A binder at this site must reconcile several kinds of chemistry on one small surface: a loop bearing acidic and aromatic side chains, a strand with exposed backbone groups, and a helix that mixes nonpolar residues with charges of both signs. The target is a bacterial YgiT-type zinc finger domain-containing protein, and the binder is an antibody Fv. All structures and outcomes described here come from computation, and none from measurement.

Target sequence: MNPDFCEYCNAPLNGSEKLVTVYRRRKGQHFIFEHVPARVCPRCGERYFSAKVVREMDRLMRKRKTRASIVPVPVIALKPAV

Starting Fv: VH: QVQLQESGPGLVKPSETLSLTCTVSGGSISISRLRIGWIRQPPGKGLEWIGSIFYTGNANYNPSLKSRVTISVDTSKNQFSLKMNSMTAADTAVYYCARIRSILFGGYRVPHSYIFDYWGQGTLVTVSS VL: QSALTQPPSVSGAPGQRVAISCTGSSANIGEDTMVHWYQQLPRTAPKLLIYGDDQRPSGVPDRFSGSQSGTSASLVITGLQPEDEADYFCQSWDSSTREIVFGTGTKVTVL

Here is the predicted structure of the unmutated complex.
């Protein structure tokens, strides 16, 4: 894996990889992605996905037959009707 | 709200050096950690990236122009600058400065996915005797 | 110096669909790069229209859509409107030369 440098502070990102959970919304549907590889700058905390990772998540959101766990999630509006 | 405005001479003689300034208002270059690009467009033609610079002074250049281009930043004046040596008629163009961002996906930046999400109005530079 | 190839012009009547291709190489349109699109109305600066292959910034109508496949990208305008008459440019990053690269541009004419 080729190491990258942080865009803000130029610190090397090698060894800064971790797995994260990501929320996305597409066409009114909610998606939670788990175990997404990311890089986090050890100096300034700026967070990165590779383009390949972004495309994989986008591809999975478009597929009708993606294997997924279904979890009920409360949706709470902060401006309730009187 | 950051705004960008190009300024400089509208007319440059052949072989002379172009100097342009991109003045930033509505925000600080250093506090906002700005990155900008210089892009030019000959009349009736397409867009050409000249180079980019980060608020730290780190610059990248179009390889075909690199030998005669210098891009710089002065955070105390809140300005970016472009110098281009040895101007010819082929360098006649509208010159833009534009803000560069890495795109965001789920709150994370995507490296090398750079967009120009805000453009100055542009300034026409004509190279003529 | 690489450039992304676009047709010089396309045209359509109001309400029709037009598509603009953007063709590159594996170094500038592929797995590690994303394609962005700009609209340039006459005598104005370009404006970001589509980013990350298919994402619309706030304020861009949903009749504009983008896609990327292989070494090509496409911008589609459905329900063509007179105000869509403009120049359209694709843009990416070339991993081999480490430069930002624009497409050659496409003039959209509304008949």
């Amino acid at each position: 894996m080729n190491p990258d440098f942080c865009e803000y502070c130029n610190a090397p990102l090698n060894g800064s990889e971790k797995l994260v959970t990501v929320y996305r919304r597409r066409k009114g549907q909610h998606f939670i992605f788990e175990h997404v590889p990311a890089r986090v700058c050890p100096r300034c905390g700026e967070r990165y996905f590779s383009a390949k990772v972004v495309r994989e998540m986008d591809r999975l959101m478009r597929k009708r037959k993606t294997r997924a766990s279904i979890v009920p999630v409360p949706v709470i509006a902060l401006k309730p009707a009187v | 709200q950051v705004q960008l405005q190009e300024s400089g001479p509208g007319l440059v003689k052949p072989s002379e050096t172009l100097s342009l300034t991109c003045t930033v208002s509505g925000g600080s270059i250093s506090i906002s950690r700005l990155r900008i690009g210089w892009i030019r467009q000959p009349p009736g033609k397409g867009l050409e990236w000249i180079g980019s610079i980060f608020y730290t002074g780190n610059a990248n250049y179009n390889p075909s122009l690199k030998s005669r281009v210098t891009i710089s930043v002065d955070t105390s004046k809140n300005q970016f600058s472009l110098k281009m040596n040895s101007m010819t008629a082929a360098d006649t163009a509208v010159y833009y400065c534009a803000r560069i961002r890495s795109i965001l996906f789920g709150g994370y930046r995507v490296p090398h996915s750079y967009i120009f999400d805000y453009w100055g109005q542009g300034t026409l530079v004509t190279v003529s005797s | 110096q690489s450039a992304l190839t676009q047709p010089p012009s396309v045209s359509g009547a109001p309400g029709q669909r037009v598509a603009i291709s953007c063709t590159g190489s594996s170094a500038n349109i592929g797995e590690d790069t994303m394609v962005h699109w700009y609209q340039q109305l006459p005598r104005t600066a370009p404006k970001l229209l589509i980013y990350g292959d298919d994402q619309r910034p706030s304020g861009v109508p949903d009749r504009f859509s983008g896609s990327q496949s292989g070494t090509s990208a496409s911008l589609v305008i459905t329900g063509l409107q007179p105000e869509d008459e403009a120049d359209y440019f694709c843009q990416s990053w070339d991993s081999s030369t480490r430069e930002i690269v624009f497409g050659t541009g496409t003039k959209v004419t509304v008949l």

Numbering is sequential along each chain. Binder residues are marked HC (heavy chain) or LC (light chain), and unmarked residues belong to the target. Each step is compared with the parent sequence, the best design up to that point.

In the starting model, CDR-H3 runs along the target strand from Glu46 to Phe49. Other HC residues meet Glu7 and Tyr8 in the loop, while CDR-L1 and CDR-L2 face the helix around Arg55.

The first step is HC Tyr108 to His, and the predicted call is reduced binding. The tyrosine lies against Val20, Ala38, Arg47, Tyr48 and Phe49, whereas the histidine variant cannot be placed reliably on the target. A smaller, more polar ring probably covers this largely nonpolar patch less well. The tyrosine is retained.

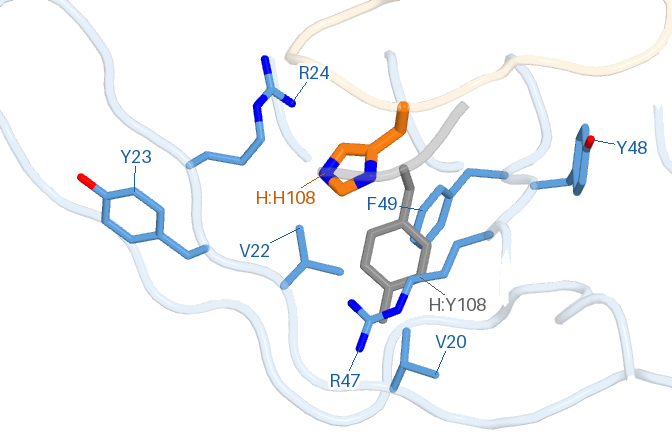
HC Tyr108 to His near Val20, Arg47, Tyr48 and Phe49, with the old side chain gray, the new one orange and target residues blue. The close-ups each come from a single predicted structure, whose polar contacts are dashed; some don't hold up in repeat predictions, and the text doesn't count them.

HC Gly107 to Leu is expected to leave complex formation essentially unaffected. The glycine makes a backbone hydrogen bond to Arg47, which the leucine only grazes. Elsewhere, HC Phe105 gains contact with Met61, HC Pro111 with Asn2 and LC Met34 with Val54. The added packing may offset the lost bond, and the parent sequence is unchanged.

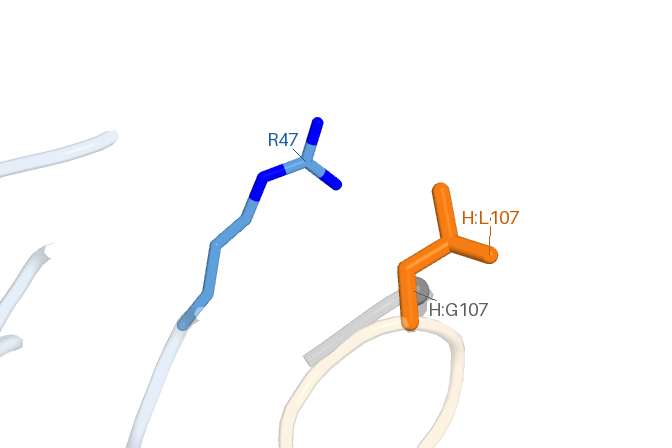
HC Gly107 to Leu beside target Arg47.

The combination of HC Ser102 to His, HC Val110 to Tyr and LC Asp53 to Tyr is a predicted setback. The original residues respectively hydrogen-bond to Glu7, rest against Ala51 and form a salt bridge with Arg55. The variant yields no dependable model of the complex. Crowding by larger rings and loss of the charge pair are both plausible causes, and none of the substitutions is kept.

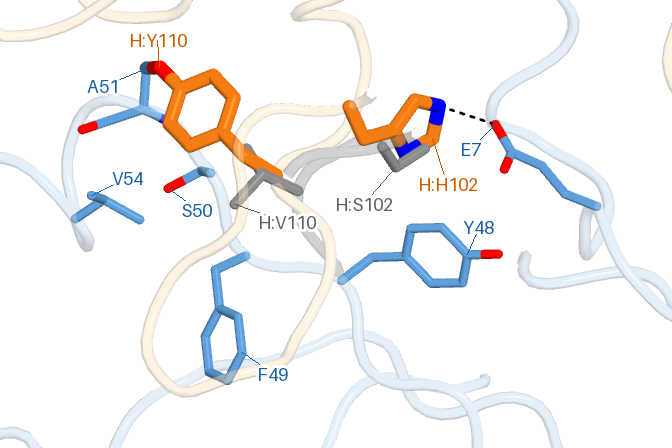
HC Val110 to Tyr and HC Ser102 to His, with target Glu7, Tyr48, Ala51 and Val54.

For HC Pro111 to Arg, the predicted call is greatly enhanced binding. Proline touches Tyr48; arginine contacts Arg39, Tyr48 and Phe49 and forms a main-chain hydrogen bond with Phe49. Proline lacks an amide hydrogen and restricts the backbone, so its replacement plausibly extends the pairing with the target strand, despite the like charge of nearby Arg39.

The Fv also shifts. HC Arg33 bonds to the Tyr8 backbone, HC Arg35 meets Met1 and HC Phe54 meets Asn10, while HC Phe105 leaves Arg24, Phe49 and Met57. This variant becomes the parent sequence.

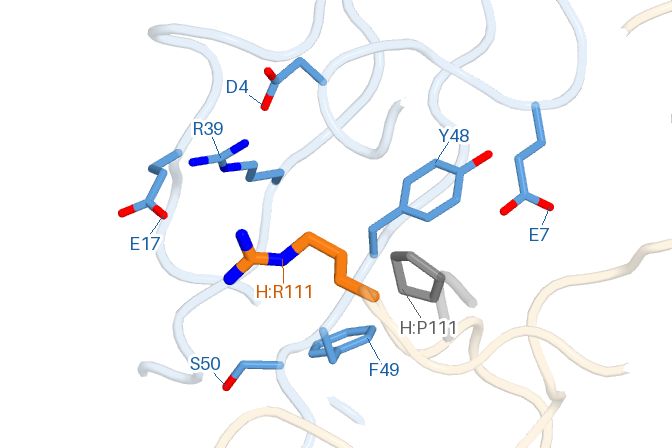
HC Pro111 to Arg, with target Asp4, Glu7, Arg39, Tyr48 and Phe49.

Together, HC Arg111 to Pro, HC His112 to Asn and HC Tyr114 to Leu are expected to strongly disfavor complex formation. In the parent sequence, the arginine pairs with the Phe49 backbone, the histidine touches Pro3 and the tyrosine touches Met1. No reliable arrangement emerges for the variant. Restoring proline probably contributes, although the other substitutions may add to the loss. The set is discarded.

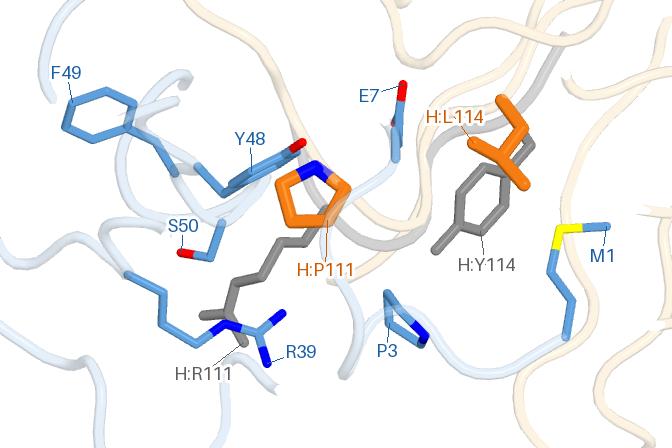
HC Arg111 to Pro and HC Tyr114 to Leu, with target Met1, Pro3, Tyr48 and Phe49.

LC Gln55 to Lys is a predicted improvement. The glutamine has no persistent partner, whereas the lysine forms a salt bridge with Asp58, suggesting that a positive charge suits this part of the helix. HC Phe105 also returns to Arg24, Phe49 and Met57, as HC Tyr108 gives up contacts with Val22, Tyr23 and Arg24. The lysine is carried forward.

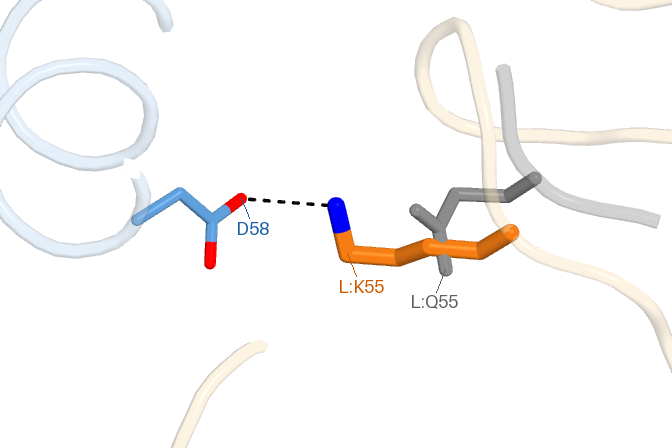
LC Gln55 to Lys beside target Asp58.

For HC Leu104 to Trp, the prediction is reduced binding. Neither side chain engages the target consistently, and the only new contact is between HC Tyr108 and Val22. The contacts do not explain the decline, and leucine stays.

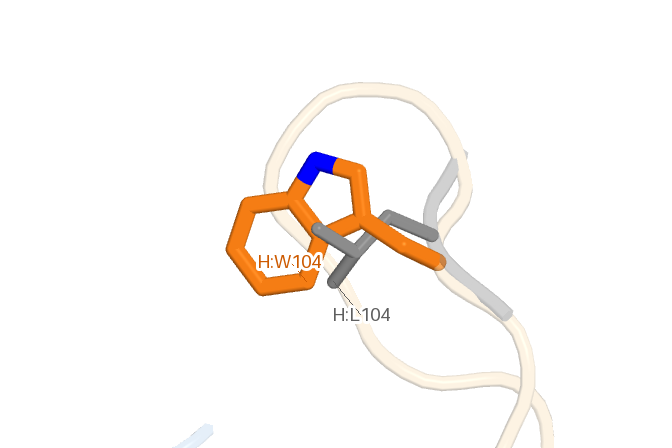
HC Leu104 to Trp, with no target residue near enough to draw.

Combining HC Gly106 to Lys, HC Tyr108 to Phe and LC Thr33 to Ile is expected to disfavor complex formation. The glycine brushes Arg24, and the lysine finds no steady partner. The new phenylalanine touches Arg24 and Phe49 but lacks the tyrosine's contacts with Val20, Ala38, Arg47 and Tyr48. LC Ile33 preserves the backbone hydrogen bond to Arg55, while HC Phe105 loses Phe49, Met57 and Asp58. Poorer aromatic packing may account for the result, though no single substitution can be blamed. None is adopted.

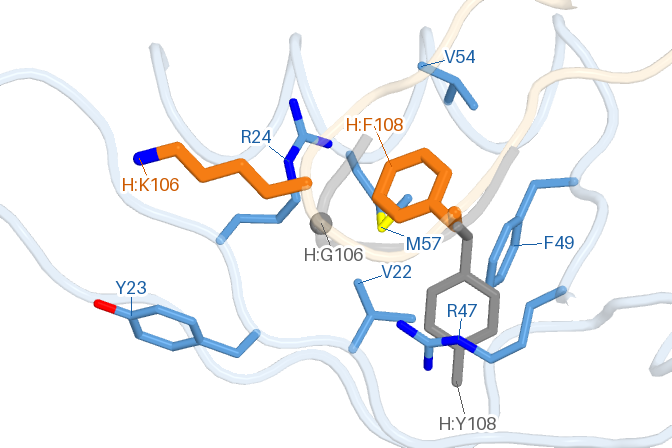
HC Tyr108 to Phe and HC Gly106 to Lys, with target Arg24, Arg47, Phe49 and Met57.

HC Ile36 to Trp is a computed improvement. Neither residue at this CDR-H1 position makes lasting contact with the target, so the effect appears indirect, perhaps through altered packing beneath the loops. HC Arg111 is no longer close to Arg39 and gains a salt bridge with Glu7 and a hydrogen bond to the Phe5 backbone, a more suitable setting for a cation. HC Phe105 loses contact with Asp58. The tryptophan joins the parent sequence.

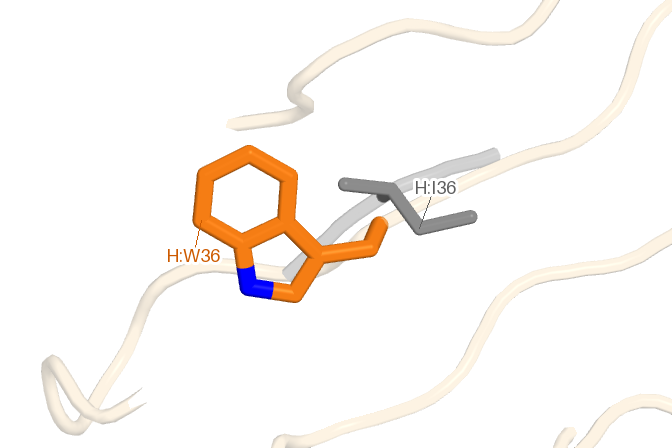
HC Ile36 to Trp, with the old binder laid onto the new pose and no target residue near enough to draw.

With HC Phe54 to Leu, HC Arg111 to Pro and HC His112 to Gly, the predicted call is reduced binding. Leucine loses the phenylalanine's contact with Tyr8, and glycine loses the histidine's backbone hydrogen bond to Glu7. Proline rests on Pro3 and Tyr48, without the arginine's salt bridges to Asp4 and Glu7 or its bonds to Phe5 and Phe49. New contacts elsewhere with Met1, Asn2 and Asp58 apparently do not compensate, and the parent sequence stands.

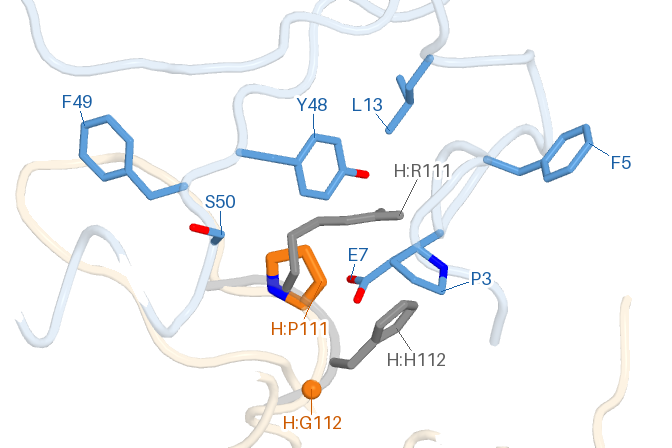
HC Arg111 to Pro and HC His112 to Gly, with target Pro3, Phe5, Glu7, Tyr48 and Phe49.

HC Arg33 to Leu, HC Val110 to Phe and LC Thr33 to Phe are jointly expected to disfavor complex formation by a wide margin. Beforehand, the arginine engages Tyr8 and pairs with Glu46, the valine fits against Ala51 and Val54, and the threonine backbone bonds to Arg55. The variant's placement is too uncertain to assign contacts. A lost salt bridge or excess bulk against the helix could be responsible, and the set is rejected.

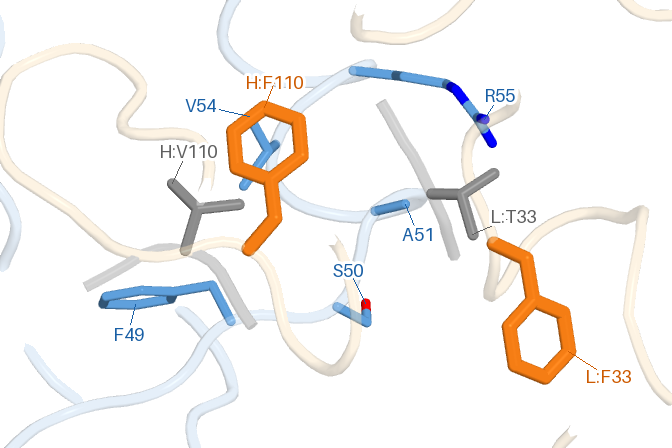
HC Val110 to Phe and LC Thr33 to Phe, with target Ala51, Val54 and Arg55.

HC Arg109 to Tyr is predicted to be a large setback. Tyrosine keeps the packing against Glu46 and Tyr48 and the main-chain bond with Phe49. It loses the Glu46 salt bridge, the Tyr8 contacts and the main-chain bond with Arg47, and HC Gly107 also releases Arg47. A positive charge here may help hold CDR-H3 in register with the strand. The substitution is not kept.

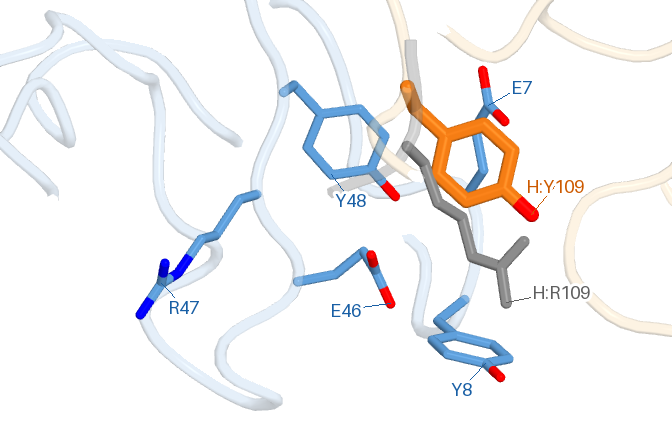
HC Arg109 to Tyr, with target Tyr8, Glu46, Arg47 and Tyr48.

For LC Asp53 to Gln, the prediction is sharply reduced binding. Glutamine still touches and hydrogen-bonds to Arg55, but a neutral amide cannot reproduce the aspartate's salt bridge. Across the interface, HC Arg111 and HC His112 lose their bonds to Glu7, suggesting that this charge pair helps orient the whole Fv. Aspartate is retained.

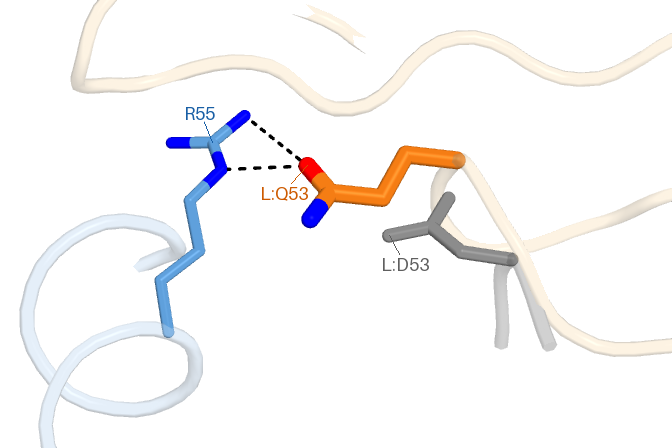
LC Asp53 to Gln beside target Arg55.

HC Arg111 to Pro, made alone, is expected to disfavor complex formation. Contact with Pro3 and Tyr48 remains in place of a network that includes the Asp4 and Glu7 carboxylates and the Phe5 and Phe49 backbones. HC Val110 also parts from Val54. This step isolates the arginine's contribution, although it does not separate charge from backbone bonding. Arginine stays.

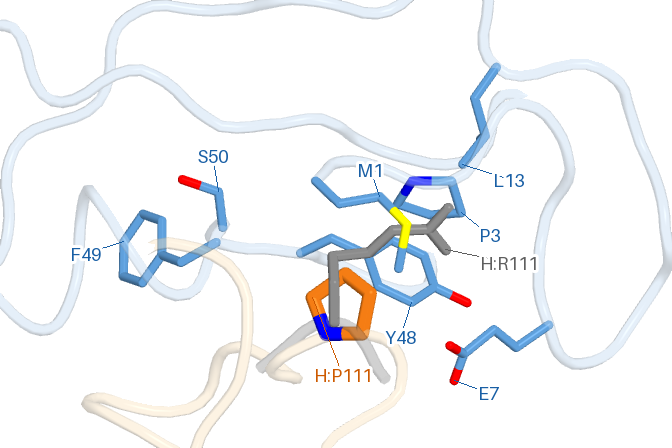
HC Arg111 to Pro, with target Pro3, Glu7, Tyr48 and Phe49.

HC Ser102 to Gly is predicted to be a wash. In this parent sequence the serine only skims Glu7 and Tyr8, and glycine makes no regular contact, so there seems to be little to lose. The serine is left in place.

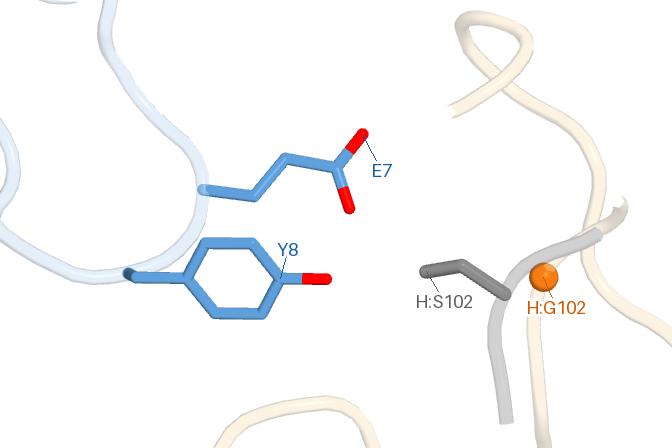
HC Ser102 to Gly, with target Glu7 and Tyr8.

For HC Phe54 to Ile, HC Tyr55 to Glu and HC Arg109 to Lys, the predicted call is enhanced binding. Isoleucine maintains the packing against Tyr8. The glutamate touches and hydrogen-bonds to Tyr8, where HC Tyr55 has no stable contact. Lysine gives up the arginine's Tyr8 contacts but preserves the Glu46 salt bridge, the Tyr48 packing and the main-chain bonds with Arg47 and Phe49. CDR-H2 thus appears to take over the hydrogen bond to Tyr8. The gain cannot be assigned to one substitution, and all three are adopted.

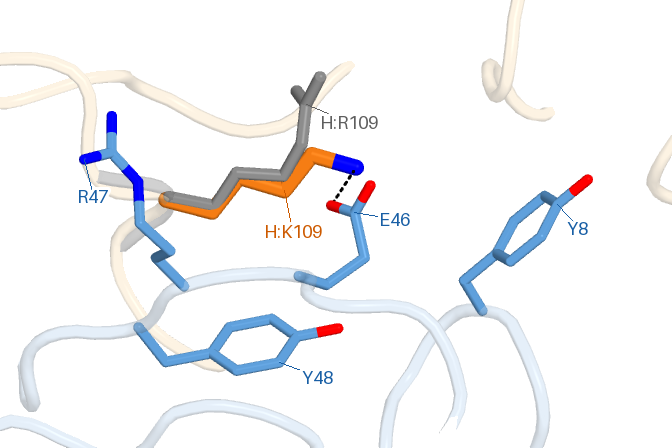
HC Arg109 to Lys, with target Tyr8, Glu46, Arg47 and Tyr48.

The best design overall carries HC Ile36 to Trp, HC Phe54 to Ile, HC Tyr55 to Glu, HC Arg109 to Lys, HC Pro111 to Arg and LC Gln55 to Lys. It is predicted to be far better than the starting Fv, and its interface is modelled with confidence.

Final Fv: VH: QVQLQESGPGLVKPSETLSLTCTVSGGSISISRLRWGWIRQPPGKGLEWIGSIIETGNANYNPSLKSRVTISVDTSKNQFSLKMNSMTAADTAVYYCARIRSILFGGYKVRHSYIFDYWGQGTLVTVSS VL: QSALTQPPSVSGAPGQRVAISCTGSSANIGEDTMVHWYQQLPRTAPKLLIYGDDKRPSGVPDRFSGSQSGTSASLVITGLQPEDEADYFCQSWDSSTREIVFGTGTKVTVL

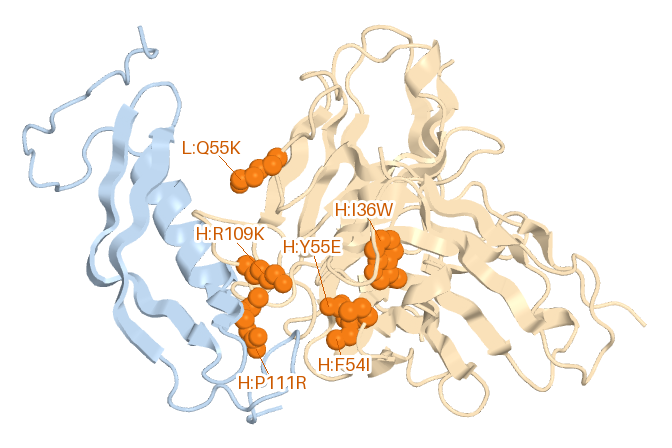
The final complex, with the target pale blue, the binder pale orange and side chains that differ from the start shown as orange spheres.

Against this target, the predictions favor a CDR-H3 that pairs its backbone with Arg47 and Phe49 and presents cations to the neighboring acids. This means lysine or arginine at HC 109 for Glu46, and arginine at HC 111 for Asp4 and Glu7. HC Phe105 and HC Tyr108 supply aromatic packing around Phe49, and the compact HC Val110 fits against Ala51 and Val54. HC Arg33, HC Ile54 and HC Glu55 surround Tyr8, while HC Trp36 appears to help indirectly. Along the helix, the favored design matches charges, with LC Asp53 opposite Arg55, LC Lys55 opposite Asp58, LC Asp54 opposite Arg62 and LC Glu31 opposite Lys52.

The predictions disfavor proline at HC 111, tyrosine at HC 109, histidine at HC 108, tryptophan at HC 104 and loss of the negative charge at LC 53. Aromatic residues at HC 110 are suspect, although they appear only in combinations. Leucine at HC 107 and glycine at HC 102 are tolerated without benefit. Overall, the predictions favor backbone pairing and complementary charge over added bulk at the contact surface.